# Mutating a minibinder against a cotton alpha/beta hydrolase

A loop histidine stands out at this site, lying near an exposed strand and a patch of hydrophobic side chains. It belongs to the target, an alpha/beta hydrolase fold-3 domain-containing protein from Gossypium (cotton), possibly shown here as a single domain. Every structure and binding outcome below is a computed prediction, not a measurement.

Target sequence: MNLVGIILTHPYFWGREPVGDEVKNPAVRAEIERIWRLASPTTSGSDDPLINPMDDQSFGRFLACKRVLICVAENDILKYRGWYYSEKLKNSGWDGEVEVMEAEGEEHVFHLSKPCCSNAVAKLKKVAEFMNQGKA

Starting minibinder, 91 residues: MLSKLLMLLFSFVVVVDDDDDDDDEVIDKMLRLSADVRFVFSFEDDDGRRYFVGGYDEEEVEKEADLLIKALEKSGDKIKRLKKFPLPFRR

Modelled complex:
């Protein structure tokens, strides 16, 4: 089975070991894990494969699509995991293409609260172009 | 606590051209690709391409799907077969 493509919008991924500037924000890191445990009470925590698929040795190897788009926001600490997902895909032996679109000056899921702002309009245009790609 | 659960808001869109899998089979495969999807909204265009919008919060998923449908219709697509899939547990 082959998917045409996957779009991850402000994905909520995590992990026990910090990446990027996460090291500067230990209180925020603890809060993200606390929220995750409230949402998934039976979780093993921040390295649970449900929230941290990127550290699995087989990550990306058998992904059955050719294109991935990841949308993140500049002022969202979760953006480091979106970029990390992209890097892990590129280094996995997967033969597809991944792109990250980072919205300057924006916060987590800004496009739903400010759908008419220029960054939200640009994101929607990018996503629609992605969804229409490969049609005759 | 509700505002903190809203920090889990995200969307995950899967685009499928293949008609061999029914909707439940696509959703099962989608769940293996992403963490914490609790609700899926799907729709189909007149070329037979199917779209599955997933996320944690039903209202966020419906808003995202509505935005995407309107954008596809503006580009000339016709959208049909709207379906909702509340997901009772994780795999």
């Amino acid at each position: 089975m082959n998917l045409v493509g996957i779009i991850l919008t402000h994905p909520y991924f995590w992990g026990r070991e910090p990446v990027g500037d996460e090291v500067k924000n230990p209180a925020v890191r603890a809060e993200i894990e606390r929220i995750w445990r409230l949402a998934s009470p039976t979780t093993s925590g921040s390295d649970d494969p449900l929230i941290n698929p990127m550290d699995d040795q087989s990550f990306g190897r058998f992904l059955a699509c050719k294109r991935v788009l990841i949308c993140v926001a500049e002022n969202d600490i979760l953006k480091y995991r979106g970029w990390y997902y992209s890097e892990k895909l590129k280094n996995s032996g997967w033969d597809g293409e991944v792109e990250v679109m980072e919205a300057e000056g924006e916060e987590h899921v800004f496009h739903l609260s400010k759908p008419c702002c220029s960054n939200a309009v640009a994101k929607l245009k990018k996503v629609a172009e992605f969804m229409n790609q490969g049609k005759a | 606590m509700l505002s903190k659960l809203l920090m889990l808001l995200f969307s995950f869109v899967v685009v499928v051209d293949d008609d061999d899998d029914d909707d439940d089979e696509v959703i099962d495969k989608m769940l293996r690709l992403s963490a914490d999807v609790r609700f899926v909204f799907s729709f189909e265009d007149d070329d037979g391409r199917r779209y599955f919008v997933g996320g944690y919060d039903e209202e966020e998923v419906e808003k995202e799907a509505d935005l995407l449908i309107k954008a596809l219709e503006k580009s000339g697509d016709k959208i049909k077969r709207l379906k909702k899939f509340p997901l009772p547990f994780r795999r």

Each candidate is compared with its parent, the best design so far. Residues belong to the binder unless identified as the target's.

## p.Ser34Asn/p.Phe43Tyr/p.Arg90Leu

Loop residue Arg90 rests on target Leu50, which Ser34 only grazes; strand residue Phe43 has no steady partner. Should this candidate bind worse than the parent?

Result: Yes, it is predicted to bind worse, and the parent stays. Asn34 merely brushes the target, while Tyr43 and Leu90 make no steady contact. Losing Arg90's packing may contribute.

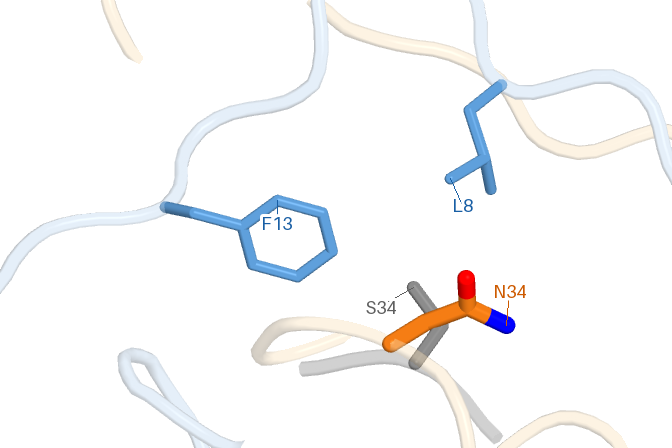
Close-up of p.Ser34Asn near target Leu8 and Phe13, with the old side chain gray, the new one orange and target residues blue. Only one of the repeated predictions is pictured each time, with dashes for its possible hydrogen bonds; the description keeps to bonds found in a majority of the models.

## p.Val15Met/p.Ala35Tyr/p.Arg49Glu/p.Glu60Leu

Strand residue Val15 pairs backbones with target Val4 and Gly5, and Arg49 hydrogen-bonds to the backbone of target Met131 and Gln133. Ala35 touches target Phe13, and Glu60 target Leu112. Does this set favour or disfavour binding?

Result: It disfavours predicted binding. Tyr35 gains broad packing, but Met15 loses the strand pairing and Glu49 the backbone bonds. Those losses may outweigh the gain, since glutamate cannot donate hydrogen bonds as arginine does.

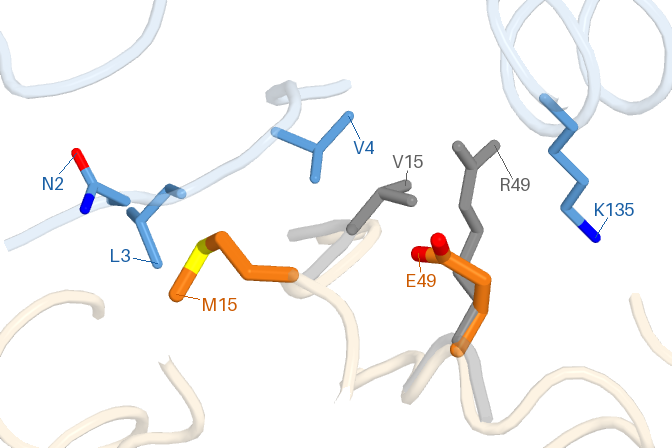
Close-up of p.Val15Met/p.Arg49Glu near target Leu3, Val4 and Lys135, with the old binder laid onto the new pose.

## p.Phe10Tyr/p.Arg49Val/p.Glu64Gln/p.Leu68Ile

Phe10 lies against target Tyr12, and Arg49 bonds to the target backbone. In helix 3, Glu64 forms a salt bridge with target Lys123, and Leu68 covers target Val127 and Met131. Does binding go up, go down or stay flat?

Result: Down, and steeply, in the prediction. The candidate cannot be placed reliably on the target, so contacts cannot explain the drop. Removing both charged side chains is one possible cause.

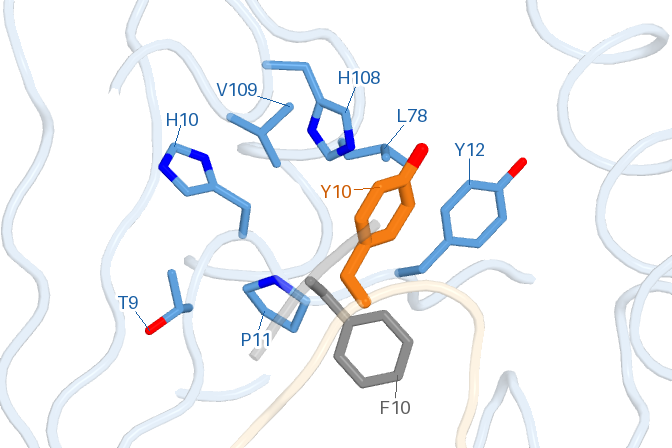
Close-up of p.Phe10Tyr near target Tyr12, His108 and Val109.

## p.Lys4Pro/p.Met7Tyr/p.Ser11Thr/p.Asp36Leu

Lys4 sits near the like-charged target Arg34. Met7, in helix 1, touches target Ile35 and backbone-bonds to target His108. Ser11 pairs with target Thr9, and Asp36 meets target Trp36. What follows for binding?

Result: Improvement, as predicted, making this the new parent. Tyr7 spreads across target Tyr12, Ile32, Ile35, Leu78 and His108. Pro4 packs on target Ile35, Leu36 adds target Tyr12, and Thr11 keeps the pairing. Less repulsion and fuller hydrophobic cover probably both help.

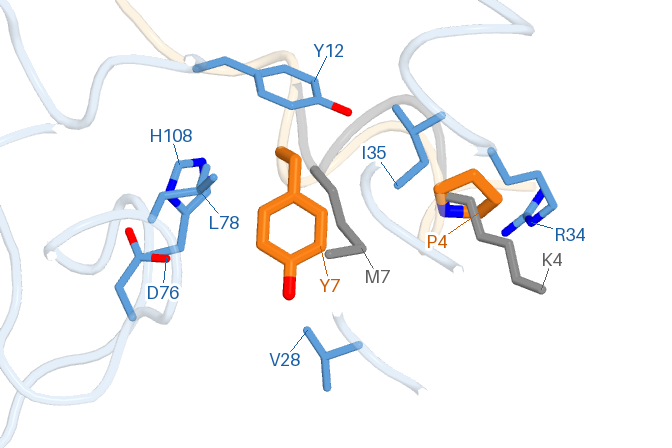
Close-up of p.Met7Tyr/p.Lys4Pro near target Tyr12, Arg34, Ile35 and His108.

## p.Tyr7Met/p.Thr11Val/p.Leu36Asp/p.Asp77Ala

Tyr7 and Leu36 flank target Tyr12, and Thr11 pairs with target Thr9. Loop residue Asp77 bonds to target Asn132 and forms a salt bridge with target Lys135. What is the binding verdict?

Result: Unfavourable, with weaker binding expected. Met7 stops packing on target His108, Asp36 leaves target Tyr12, and Ala77 loses its polar links, although Val11 still pairs. The cost may be shared.

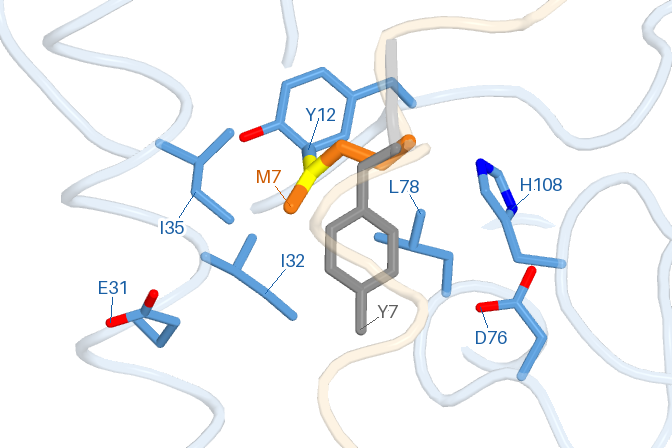
Close-up of p.Tyr7Met near target Tyr12, Ile35, Leu78 and His108.

## p.Leu8Glu/p.Asp20Glu/p.Asp77Ser/p.Arg91Lys

Leu8, in helix 1, packs against target Tyr12 and Ile35, and Asp77 bridges to target Lys135. Asp20 and Arg91 only skim the target. Should binding be worse than the parent's?

Result: Yes, the prediction is worse. Glu8, Glu20 and Lys91 find no steady partners, Ser77 offers only a hydrogen bond, and Pro4 and Tyr7 lose packing. A carboxylate probably suits this hydrophobic patch poorly.

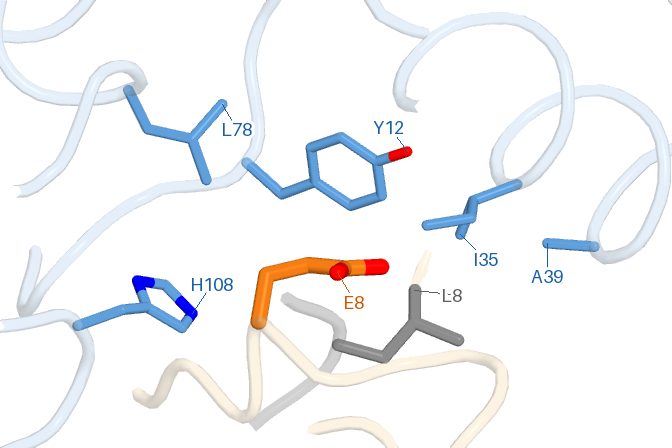
Close-up of p.Leu8Glu near target Tyr12 and Ile35.

## p.Leu6Tyr/p.Val15Ile/p.Lys29Tyr

Leu6 backbone-bonds to target His108 and touches target Val109. Val15 pairs with the target strand, while Lys29, in helix 2, hardly reaches target Met1 and Leu3. Is binding favoured or disfavoured?

Result: Favoured, by prediction, and this becomes the parent. Tyr29 covers target Met1, Leu3, Phe62 and Leu63, and Tyr6 packs on target His108. Ile15 keeps its pairing and reaches target Phe130. Larger side chains plausibly fill unused space, with isoleucine's branching suiting a strand.

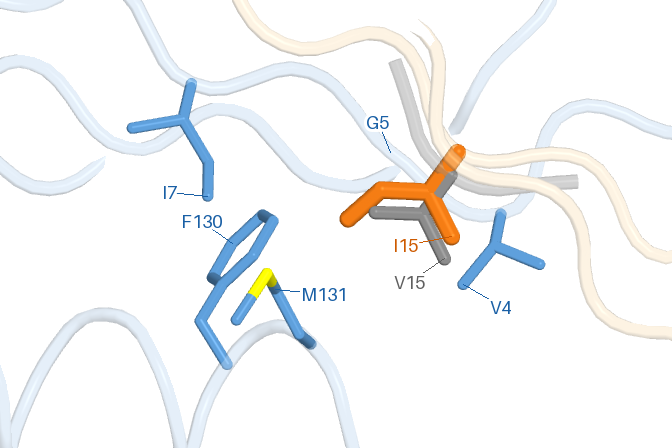
Close-up of p.Val15Ile near target Val4, Gly5, Phe130 and Met131.

## p.Phe12Val/p.Ile27Phe/p.Glu60Phe/p.Asp77Lys

Strand residue Phe12 contacts target Leu8, Pro11 and Phe13; Ile27 has no steady partner. Glu60 rests on target Leu112, and Asp77 bridges to target Lys135. Up, down or flat?

Result: Flat, as modelled, so the parent stays. Val12 retains only target Leu8, Phe27 stays unengaged, and Lys77 loses the bridge. Phe60 adds target Val109, perhaps offsetting the losses.

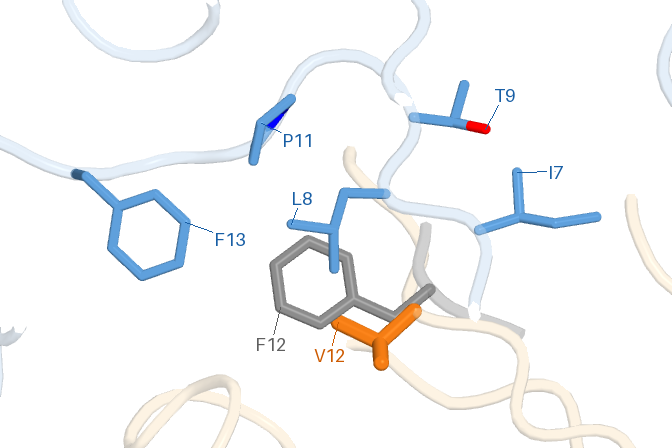
Close-up of p.Phe12Val near target Leu8, Pro11 and Phe13.

## p.Phe12Val/p.Tyr51Arg

Phe12 lies over target Leu8, Pro11 and Phe13. Tyr51, in strand 3, packs on target Met131 and hydrogen-bonds to target Lys135. Which word describes the change in binding?

Result: None, by prediction. Val12 again touches only target Leu8. Arg51 keeps its packing and bonds to target Asn132, despite the nearby positive charge. Neither ring seems essential in this pose.

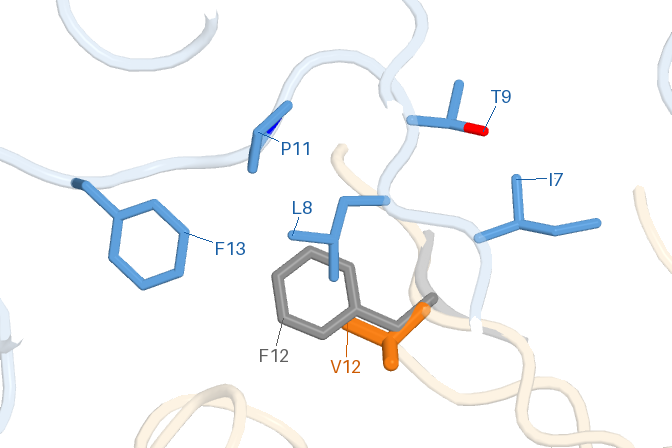
Close-up of p.Phe12Val beside target Ile7, Leu8, Thr9, Pro11 and Phe13.

## p.Tyr6Leu/p.Val16His/p.Arg38Met

Tyr6 packs on and bonds to target His108. Strand residues Val16 and Arg38 respectively touch target Met1 and bond to the backbone of target Ala39. What is the verdict?

Result: Unfavourable, with weaker predicted binding. Leu6 keeps only its backbone bond, His16 moves to target Leu3, and Met38 disengages. Asp17 also stops pairing with target Asn2, so a frayed strand and the lost arginine bond are plausible causes.

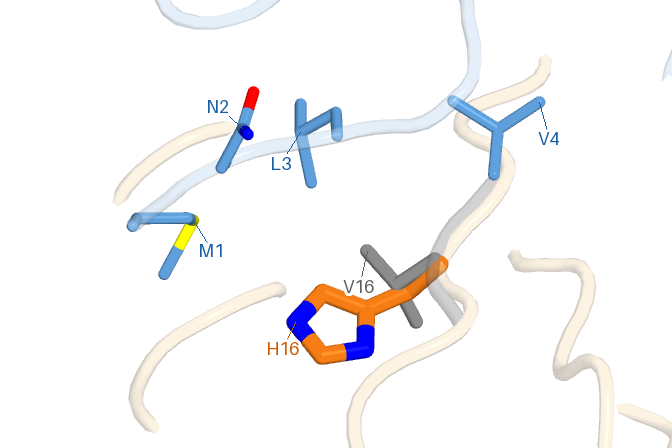
Close-up of p.Val16His near target Met1, Asn2 and Leu3.

## p.Tyr29Met/p.Asp45Trp

Tyr29 spans target Met1, Leu3, Phe62 and Leu63. Asp45, in strand 2, forms a salt bridge with target Lys135. Should this candidate bind worse?

Result: Yes, worse binding is expected. Met29 no longer reaches target Phe62 or Leu63. Trp45 loses the bridge, but Asp47 takes it up, which makes the lost ring the likelier cause.

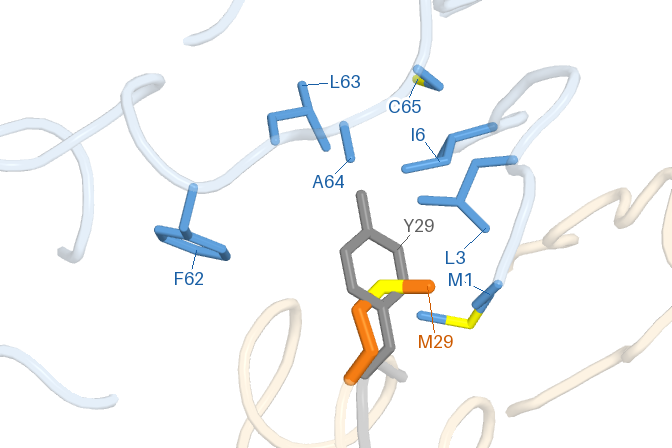
Close-up of p.Tyr29Met near target Met1, Leu3, Phe62 and Leu63.

## p.Tyr7Ser/p.Tyr29Ala/p.Leu33Gly/p.Asp77Pro

Tyr7 covers the patch around target Ile35. In helix 2, Tyr29 and Leu33 share target Phe62, while Asp77 bridges to target Lys135. Do these mutations favour binding?

Result: They strongly disfavour it in the prediction. Ser7 keeps only its backbone bond, and Ala29, Gly33 and Pro77 have little or no contact. Stripping several patches at once probably explains the size of the drop; glycine may also loosen the helix.

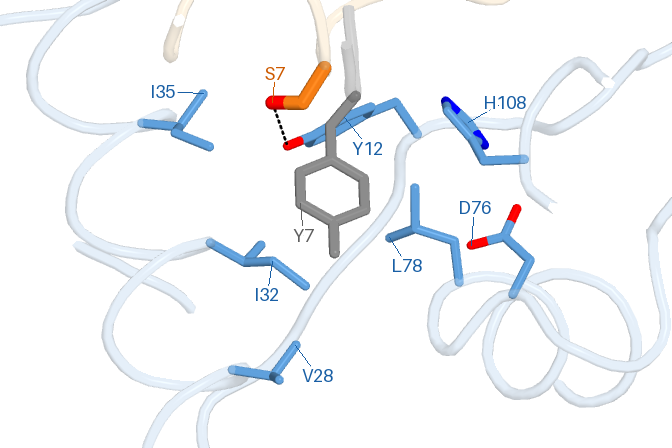
Close-up of p.Tyr7Ser near target Tyr12, Ile32, Ile35 and Leu78.

## p.Tyr6Leu/p.Tyr7Thr

Both helix 1 tyrosines pack on target His108, and Tyr7 extends to target Tyr12, Ile32, Ile35 and Leu78. Is binding up, down or flat?

Result: Flat, as computed. Both backbone bonds to target His108 survive, Thr7 still touches target Tyr12 and Ile35, and Leu2 moves onto target Leu78 and His108. That compensation may make the rings dispensable, and it cautions against blaming these positions alone for earlier declines.

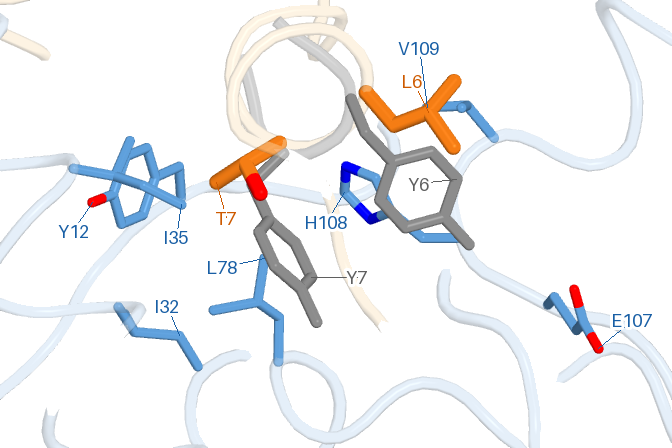
Close-up of p.Tyr7Thr/p.Tyr6Leu near target Tyr12, Ile35 and His108.

## p.Asp17Leu/p.Glu25Ala

Asp17, ending strand 1, pairs with target Asn2 and touches target Val4. Glu25, in helix 2, rests on target Met1. What happens to binding?

Result: Improvement is predicted, and this becomes the parent. Leu17 packs on target Leu3, while Ala25 scarcely touches target Met1. The strand pairing slips by one residue, Tyr6 leaves target His108, and Ser3 bonds to target Glu31. Removing acids from hydrophobic surroundings may help, though the rearrangement clouds the cause.

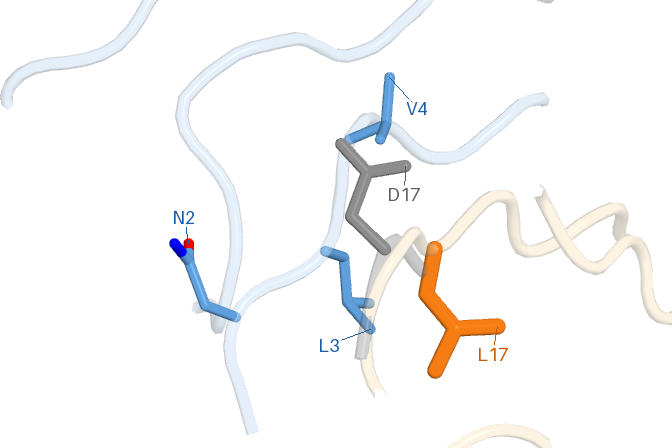
Close-up of p.Asp17Leu near target Asn2, Leu3 and Val4.

## p.Phe12Val/p.Ala35Pro/p.Asp77Lys

Phe12 now pairs with target Thr9 and packs on target Leu112. Ala35 touches target Trp36 and Leu50; Asp77 links target Asn132 and Lys135. What is the binding verdict?

Result: Unfavourable, with weaker modelled binding. Val12 keeps the pairing but loses the packing, Pro35 keeps both partners, and Lys77 loses its polar links. Since p.Phe12Val and p.Asp77Lys appeared in neutral candidates earlier, their cost may depend on the shifted pose.

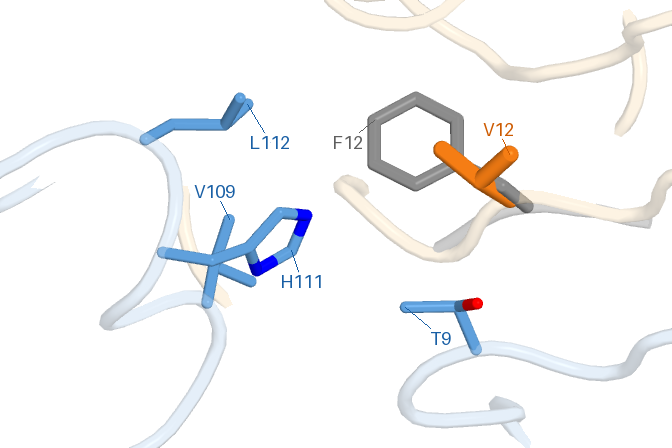
Close-up of p.Phe12Val near target Thr9 and Leu112.

## p.Ser34Gln/p.Ala35Pro/p.Glu60Phe

Ser34 has no steady partner, its loop neighbour Ala35 touches target Trp36 and Leu50, and Glu60 meets target Leu112. Should binding be worse than the parent's?

Result: No, it is predicted to be about the same, and the parent stays. Gln34 bonds to the backbone of target Tyr12, Pro35 gives up target Trp36, and Phe60 keeps target Leu112. Small gains and losses seem to cancel.

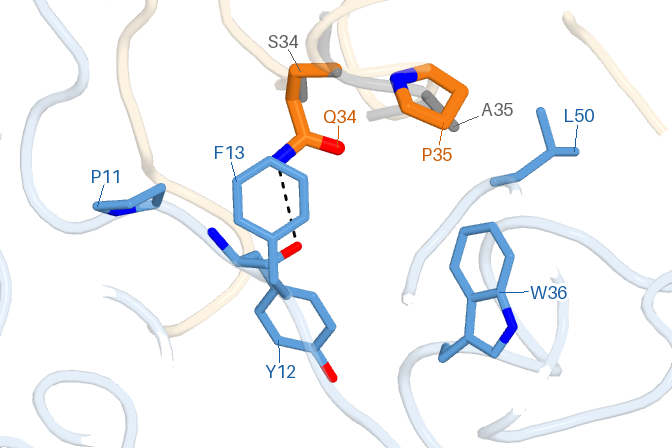
Close-up of p.Ala35Pro/p.Ser34Gln near target Tyr12, Trp36 and Leu50.

## p.Tyr6Phe/p.Asp18Met/p.Leu68Ile/p.Asp77Tyr

Tyr6 now just grazes target Ile35, Asp18 rests on target Val4, and Leu68 on target Met131. Asp77 links target Asn132 and Lys135. Is binding favoured or disfavoured?

Result: Disfavoured, according to the prediction. Phe6 and Met18 contribute little contact, and Ile68 keeps its partner. Tyr77 substitutes packing for the hydrogen bond and salt bridge, plausibly a poor trade.

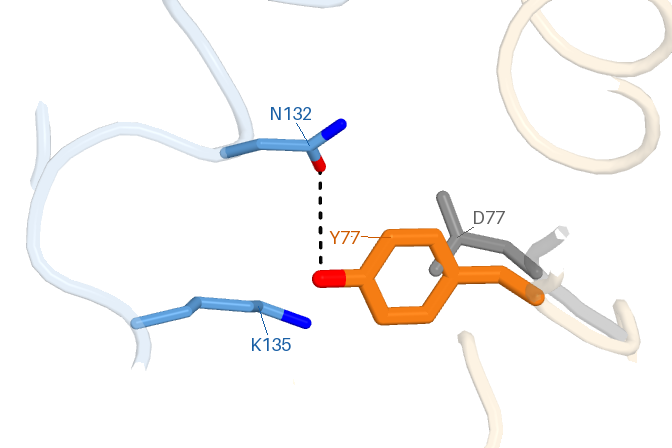
Close-up of p.Asp77Tyr near target Asn132 and Lys135.

## The final design

The best design carries p.Lys4Pro/p.Leu6Tyr/p.Met7Tyr/p.Ser11Thr/p.Val15Ile/p.Asp17Leu/p.Glu25Ala/p.Lys29Tyr/p.Asp36Leu. It is predicted to bind far better than the start, with a confidently modelled interface.

Final sequence: MLSPLYYLLFTFVVIVLDDDDDDDAVIDYMLRLSALVRFVFSFEDDDGRRYFVGGYDEEEVEKEADLLIKALEKSGDKIKRLKKFPLPFRR

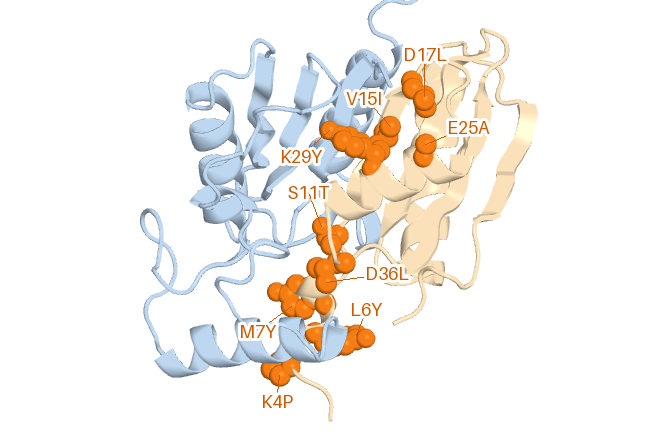
The whole final complex, with the target pale blue, the binder pale orange and side chains that differ from the start as orange spheres.

## What this target wants

The predictions favour a hydrophobic strand laid along target Val4 to Thr9, paired through Phe12, Val14 and Val16, with Ile15 and Leu17 on target Leu3. Beside it, they favour a large ring at position 29 over target Met1 and Leu3, supported by Leu33. Around target Tyr12, Ile35, Leu78 and His108, they favour nonpolar cover from Leu8, Leu9 and Leu36, with backbone bonds to the histidine. The tyrosines at positions 6 and 7 appear replaceable, at least before the pose shifts.

At the target's C-terminal end, the favoured designs put leucines on target Met131, Arg49 on nearby backbone, Glu64 against target Lys123, and Asp45 and Asp77 against target Lys135. No candidate replacing Asp77 comes out ahead, although one holds level.

The predictions argue against charges on the hydrophobic patches, shrinking several packing residues together, and trading polar links for bulk. Because every candidate combines mutations, these preferences for individual positions remain inferences.